# Designing a minibinder against a Desulfovibrio tail fiber assembly protein

The surface covered by this binder lay along an exposed β-strand and a neighboring helix of the target, a tail fiber assembly protein from Desulfovibrio sp. All structures and effects on binding described here came from a prediction model, and none from a laboratory experiment.

Target sequence: MTNGNNDNNGNGNDGFFVGRTFDGEYPPEAALWCNRNGALIRSLDEGGGYVIAAVPRPADAELERLRFGRLRVERDRRLSATDWMMLPDCPLDDALKDAARTYRRALRDLPGLEGAPWDGGGVETPWPEGPAGINGNGTNNSNDKED

Starting binder, 73 residues: DETLVEKVLKFAFEKYPQFISKKEYEILLSNEDKVLVVRMLNEETKEPEIQVKENGVLKFKIPEYLIEDYLNQ

At the start, the binder's first strand ran beside the target strand containing Leu40, Ile41 and Arg42. Binder Leu36 rested on target Pro28, Ala31 and Leu32, while binder Leu41 touched target Leu40, Arg42 and Pro56. Each step altered the parent sequence, meaning the best binder so far, and was judged against it.

## Step 1: Glu14Lys and Glu47Leu

Binder Glu14, in the first helix, had no steady target contact, and Glu47, in the second strand, only grazed target Leu66. With both substitutions the design was expected to be a stronger binder, and it became the parent sequence.

Leu47 packed against target Pro58 and Leu66, a nonpolar patch that plausibly suited leucine better than a carboxylate, while Lys14 brushed target Val123. Binder Lys15 also gained a salt bridge to target Glu124, and binder Tyr16 and Tyr65 met target Asp119 and Leu63, respectively. Neither substitution could be credited alone.

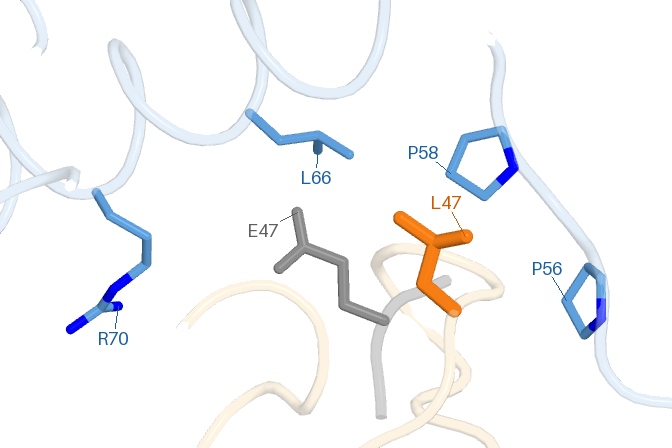
Glu47Leu near target Pro56, Pro58, Leu66 and Arg70, with the old side chain gray, the new one orange and target residues blue. These views use one predicted model apiece and draw its polar contacts as dashes; the description keeps to bonds found in a majority of the models.

## Step 2: Arg39Ile

Arg39, in the binder's first strand, hydrogen-bonded to the backbone of target Cys34 and Ala39, packed on target Leu40 and paired backbone to backbone with target Ile41. The isoleucine variant was expected to be a far weaker binder and was dropped.

The model could not place it reliably. Isoleucine has no side-chain hydrogen-bond donors, so it probably removed an anchor.

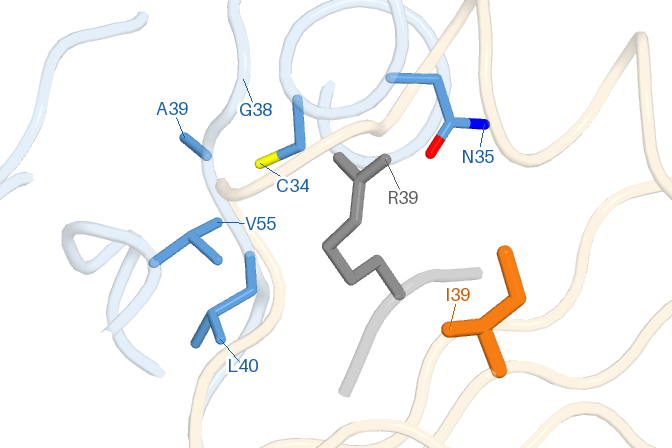
Arg39Ile overlaid on the parent's pose, near target Cys34, Asn35, Ala39 and Leu40.

## Step 3: Ile20Val and Glu43Asp

Both residues sat in binder loops, Ile20 without a steady contact and Glu43 lightly touching target Arg42 and Ser43. A far weaker binder was expected from this pair, so the parent stayed.

No dependable pose emerged. The sparse original contacts did not explain why shortening each side chain by a carbon cost so much.

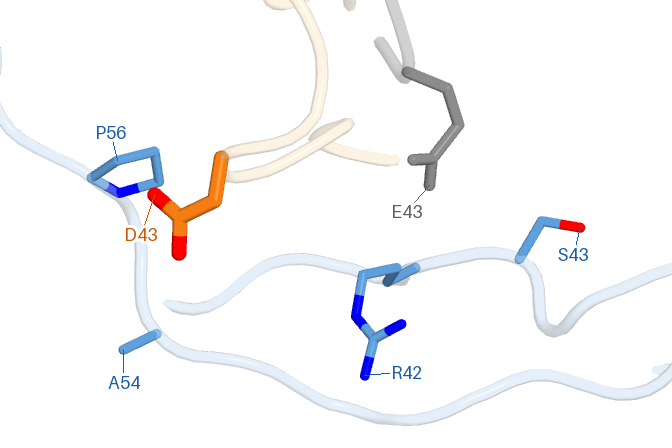
Glu43Asp overlaid on the parent's pose, near target Arg42, Ser43 and Pro56.

## Step 4: Met40Glu

Met40, in the binder's first strand, packed against target Ile41 and Tyr50. Glutamate here was expected to make a far weaker binder and was rejected.

The binder docked differently, leaving Glu40 without a steady partner. A short, negatively charged side chain likely fitted poorly against those two largely nonpolar residues.

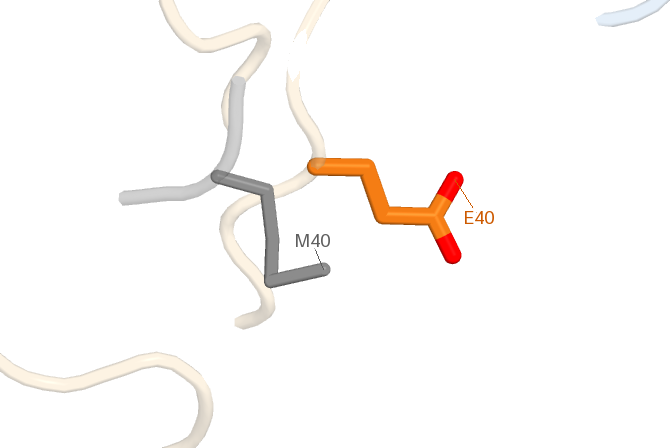
Met40Glu in superimposed binders, with no target residue close enough to draw.

## Step 5: Lys23Tyr

Lys23, in the binder's second helix, made no lasting target contact. The variant was expected to be a far weaker binder and was set aside.

Tyr23 found no partner either, but the pose shifted. Binder Lys15 lost its salt bridge to target Glu124, and binder Tyr16 lost its hold on target Asp119. The effect was apparently indirect.

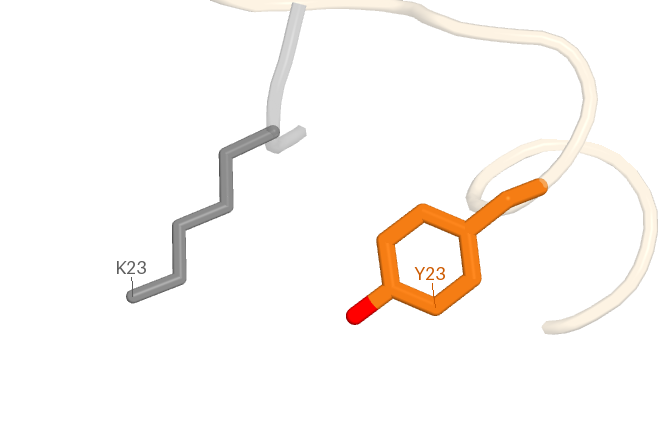
Lys23Tyr in superimposed binders, with no target residue close enough to draw.

## Step 6: Arg39Ile and Met40Arg

These substitutions replaced binder Arg39, bonded to the target backbone, and Met40, packed on target Ile41 and Tyr50. Together they were expected to give a far weaker binder, and the parent remained.

The docking was uncertain. Because Arg39Ile had done the same alone, this step revealed little about Met40Arg, except that it could not compensate.

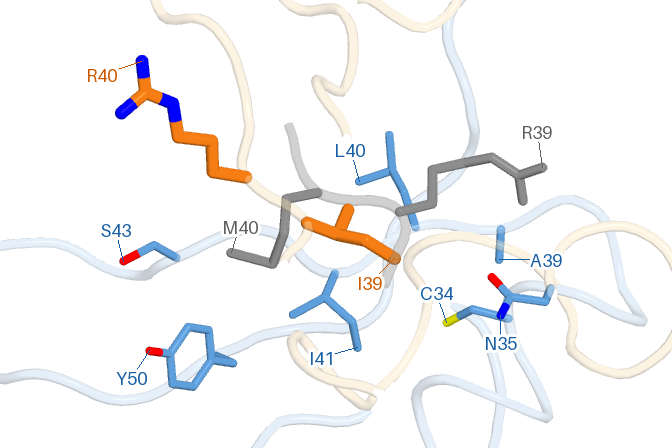
Arg39Ile and Met40Arg overlaid on the parent's pose, near target Cys34, Ala39, Ile41 and Tyr50.

## Step 7: Tyr16His

Binder loop residue Tyr16 hydrogen-bonded to the backbone of target Asp119 and packed on target Asp119, Gly121 and Gly122. The histidine variant was expected to bind about equally well and was not adopted.

His16 still touched Asp119 and Gly122 but lacked the hydrogen bond, while binder Gln18 traded its bond to target Gly121 for one to target Glu74. A smaller ring seemed sufficient.

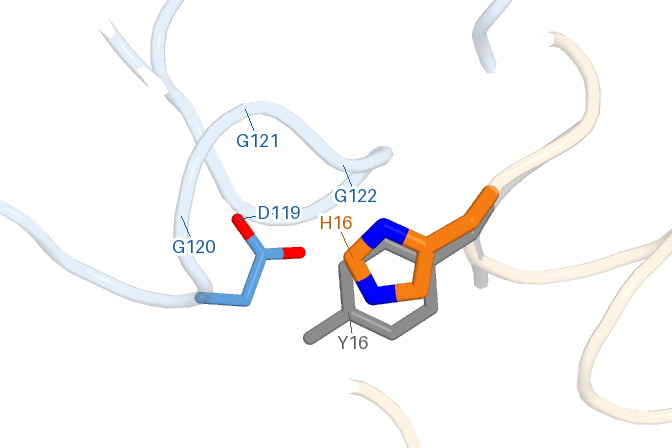
Tyr16His beside target Asp119, Gly120, Gly121 and Gly122.

## Step 8: Ile27Glu and Met40Arg

Ile27, in the binder's second helix, had no steady contact, while Met40 lay against target Ile41 and Tyr50. This combination was expected to be a stronger binder and became the new parent.

Arg40 kept that packing and added hydrogen bonds to target Ser43 and the backbone of target Ile41, although binder Tyr65 stopped packing on target Arg67. Arginine's long stem and polar tip offered a plausible explanation. Glu27 made no steady contact, but its contribution could not be separated.

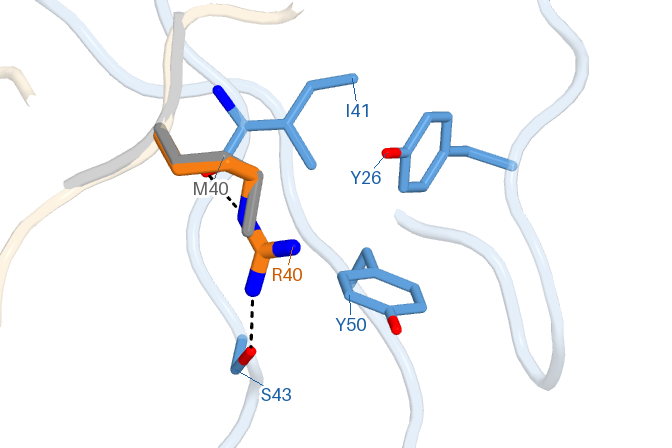
Met40Arg near target Tyr26, Ile41, Ser43 and Tyr50.

## Step 9: Gln18Glu

Gln18, in a binder loop, packed on target Glu74 and hydrogen-bonded to the backbone of target Gly121. The substitution was expected to yield a weaker binder and was discarded.

Glu18 formed a salt bridge with target Arg70 but sat close to the like-charged target Glu74. Binder Tyr16 and Pro17 also lost packing on the target loop spanning Asp119 to Val123. Repulsion and a loosened loop probably outweighed the new bridge.

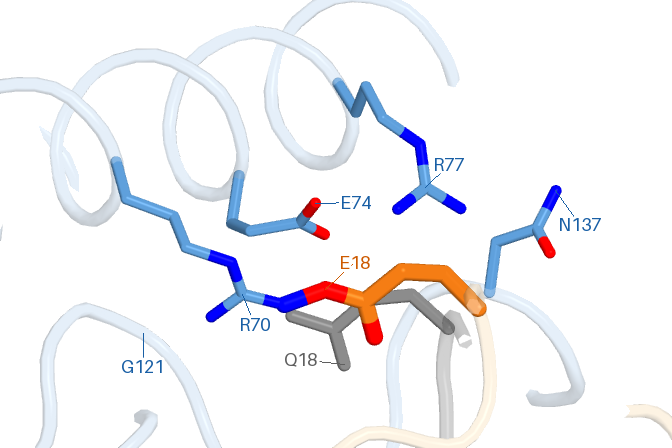
Gln18Glu near target Arg70, Glu74, Arg77 and Gly121.

## Step 10: Leu66Gln

Binder Leu66, in the third helix, packed against target Arg70. With glutamine there, a weaker binder was expected, and the parent was retained.

Gln66 kept that contact and hydrogen-bonded to the backbone of target Asp119. However, binder Tyr16 lost packing on target Asp119 and Gly121, and binder Gln18 lost its bond to Gly121. The new interaction seemed to come at its neighbors' expense.

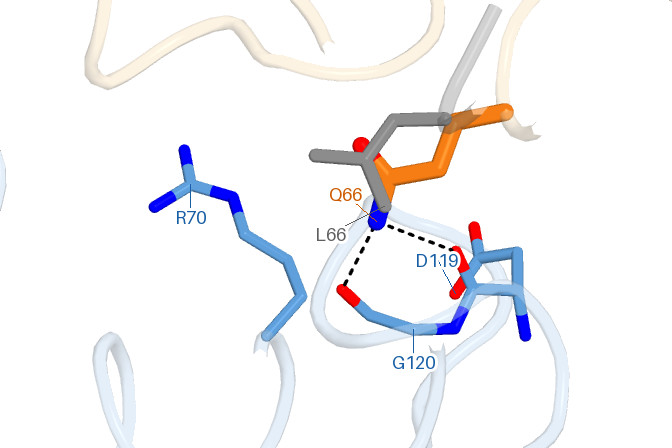
Leu66Gln near target Arg70, Asp119 and Gly120.

## Step 11: Ser21Arg and Leu66Trp

Binder Ser21, in a loop, grazed target Asp144, and binder Leu66 rested on target Arg70. The double variant was expected to be a weaker binder and went no further.

Arg21 had no steady partner, and Trp66 still packed on Arg70. Binder Pro17 lost target Val123, while binder Gln18 lost target Glu74 and Gly121. Both replacements of Leu66 thus coincided with a disturbed binder loop, though here Arg21 might have contributed.

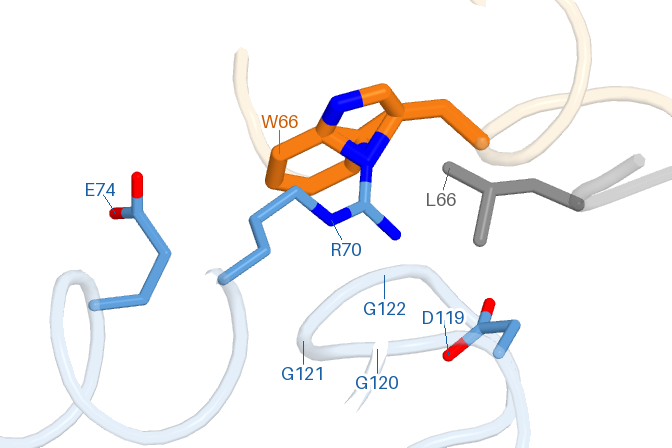
Leu66Trp near target Arg70, Glu74, Asp119 and Gly121.

## Step 12: Arg39Val and Leu47Ala

Binder Arg39 engaged target Ala39, Leu40 and Ile41, and binder Leu47 covered target Pro58 and Leu66. Shrinking both was expected to produce a far weaker binder, so neither change was kept.

The model settled on no trustworthy arrangement. Valine, like isoleucine, lacked arginine's donors, and alanine probably covered less of the nonpolar patch, but their shares were unresolved.

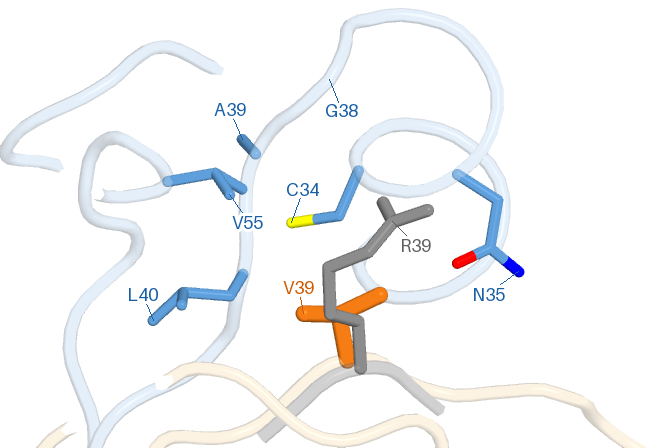
Arg39Val overlaid on the parent's pose, near target Cys34, Asn35, Ala39 and Leu40.

## Step 13: Lys53Ser and Pro63Lys

Lys53, in the binder's second strand, hydrogen-bonded to target Tyr26, while Pro63, in its third, had no steady contact. The expectation was a far weaker binder, and the parent stood.

Neither new residue held a target contact, and binder Pro17, Gln18 and Leu66 lost interactions with target Val123, Gly121 and Arg70, respectively. Serine was probably too short to reach Tyr26, and removing proline may also have loosened the binder's backbone.

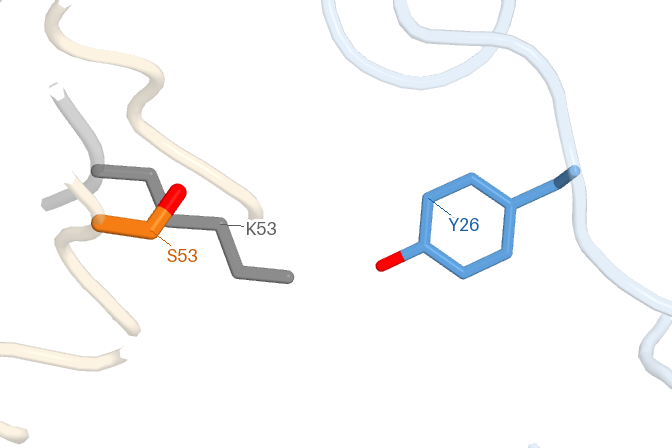
Lys53Ser near target Tyr26.

## Step 14: Glu64Tyr

Glu64, in the binder's third helix, had no steady target partner. Tyrosine in its place was expected to make a stronger binder, and this design became the parent.

Tyr64 packed on target Val55, likely giving that nonpolar side chain a cover that glutamate could not. Binder Arg39 switched its hydrogen bond from target Ala39 to target Asn35. Binder Tyr16 lost packing on target Asp119, and binder Tyr65 lost a backbone hydrogen bond to target Arg67.

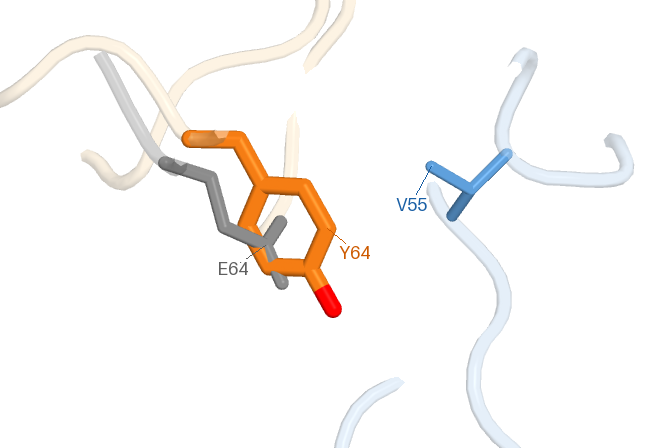
Glu64Tyr near target Val55.

## Step 15: Phe13Trp

Phe13, in the binder's first helix, made no steady target contact. Tryptophan was expected to leave binding essentially unchanged and was not carried forward.

Trp13 reached target Lys145, while binder Arg39 lost its hydrogen bond to target Asn35. The added contact, near the target's chain end, apparently brought no net benefit.

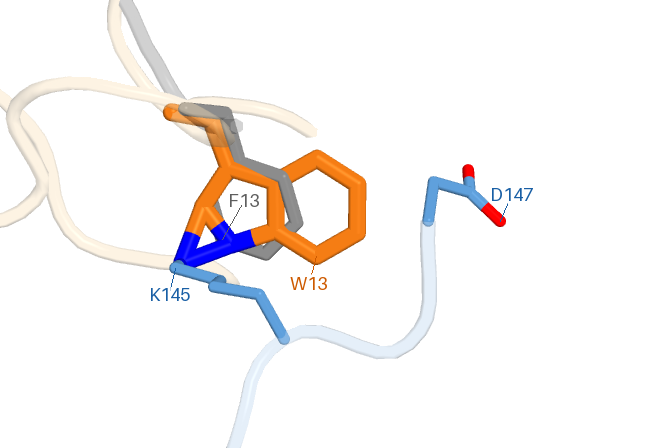
Phe13Trp near target Lys145 and Asp147.

## Step 16: Phe13Ile

The same non-contacting binder residue, Phe13, was changed to isoleucine. Neither a stronger nor a weaker binder was expected, and the parent stayed.

Ile13 also lacked a steady partner, suggesting that this position tolerated nonpolar side chains of different sizes.

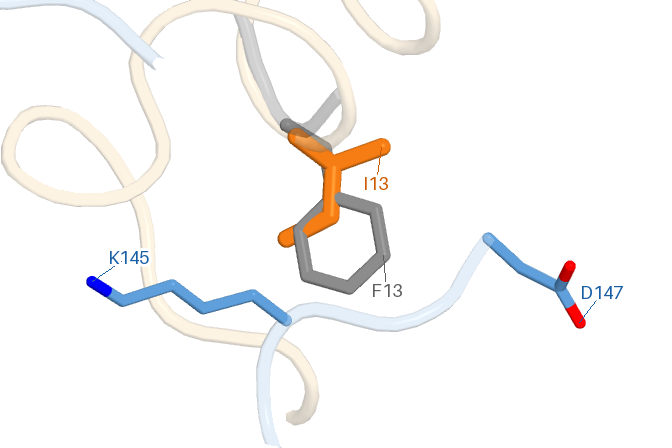
Phe13Ile near target Lys145 and Asp147.

## Step 17: Val38Lys

Val38, in the binder's first strand, packed on target Tyr26 and Ala31. The lysine variant was expected to be a far weaker binder and was rejected.

Its position on the target became unclear. A long, charged side chain probably could not fit the nonpolar space that valine filled.

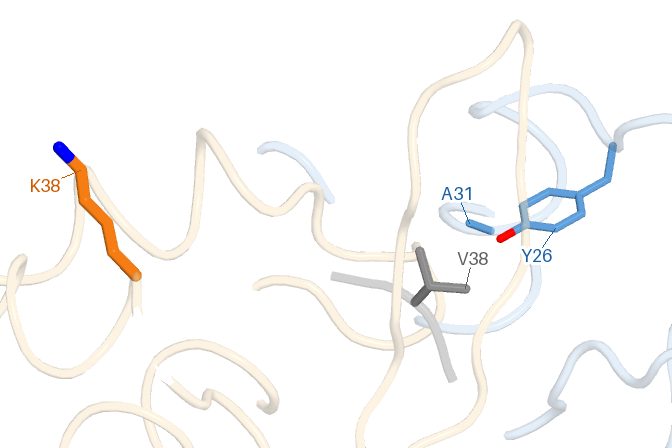
Val38Lys overlaid on the parent's pose, near target Tyr26 and Ala31.

## Step 18: Arg40Tyr and Leu47Glu

Binder Arg40 packed on target Ile41 and Tyr50 and hydrogen-bonded to target Ile41 and Ser43, while binder Leu47 touched target Leu66. This pair was expected to be a weaker binder and was not kept.

Both new residues retained the packing, but Tyr40 made neither hydrogen bond. Binder Leu41, Glu43 and Pro48 lost contacts with target Pro56, Ser43 and Val55, respectively, although binder Pro63 gained target Arg70. The missing bonds, the charge beside target Leu66, or both may have been responsible.

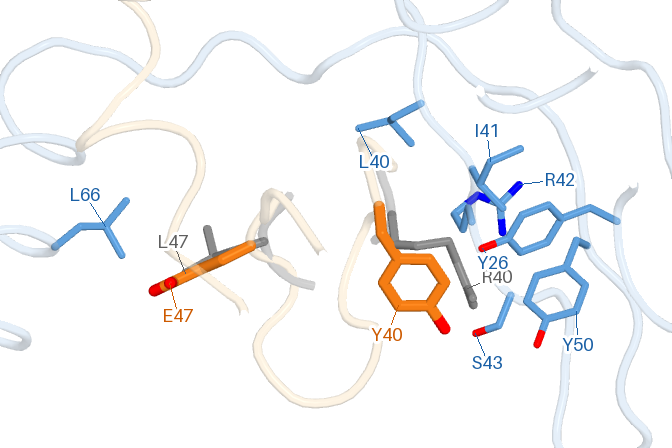
Arg40Tyr and Leu47Glu near target Ile41, Ser43, Tyr50 and Leu66.

## Step 19: Arg39Tyr

Binder Arg39 now hydrogen-bonded to target Asn35, packed on it and target Leu40, and paired with the backbone of target Ile41. Tyrosine was expected to make a far weaker binder, leaving the parent in place.

No reliable complex was predicted. A rigid ring with one hydroxyl evidently could not stand in for arginine's flexible reach and multiple donors.

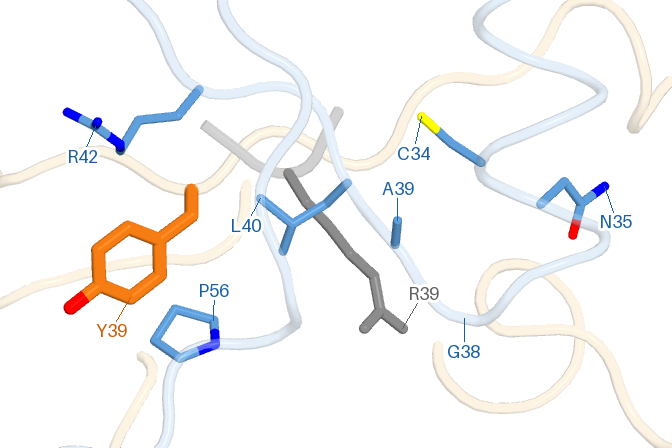
Arg39Tyr near target Cys34, Asn35, Ala39 and Leu40.

## The resulting design

The best design came from step 14 and carried Glu14Lys, Ile27Glu, Met40Arg, Glu47Leu and Glu64Tyr. It was expected to be a far stronger binder than the start, with a confidently predicted interface.

Final binder: DETLVEKVLKFAFKKYPQFISKKEYEELLSNEDKVLVVRRLNEETKLPEIQVKENGVLKFKIPYYLIEDYLNQ

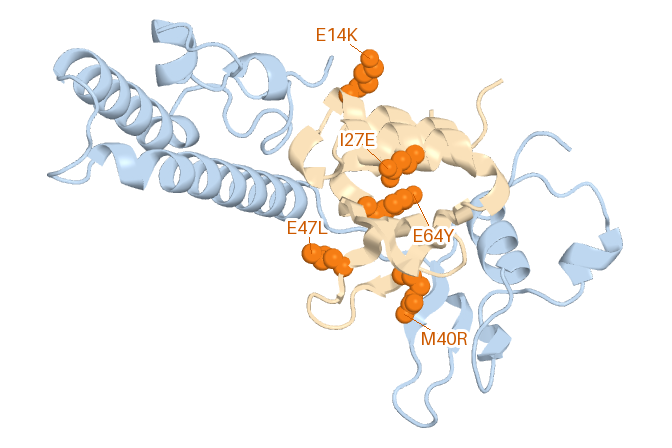
The final complex, with the target pale blue, the binder pale orange and side chains that differ from the start as orange spheres.

## What this target wants from a binder

The predictions favored a binder strand paired with target Ile41. On that strand, they favored compact, nonpolar Val38 against target Tyr26 and Ala31, and above all Arg39, whose every replacement cost the design a reliable pose. Binder position 40 suited a long side chain that packed on target Ile41 and Tyr50, with arginine also reaching target Ser43.

Around this core, the favored design placed binder Tyr64 on target Val55 and binder Leu47 on target Leu66, though the latter substitution was never tested alone. Binder Lys15, Tyr16, Pro17 and Gln18 held the target loop from Asp119 to Glu124. Position 16 accepted histidine, and position 13 accepted tryptophan or isoleucine.

The predictions argued against lysine at binder position 38, glutamate at 18 or 40, and glutamine at 66. They also cautioned against assuming that residues without target contacts, such as binder Lys23, were free to change, or that a new polar contact helped when neighboring contacts were lost.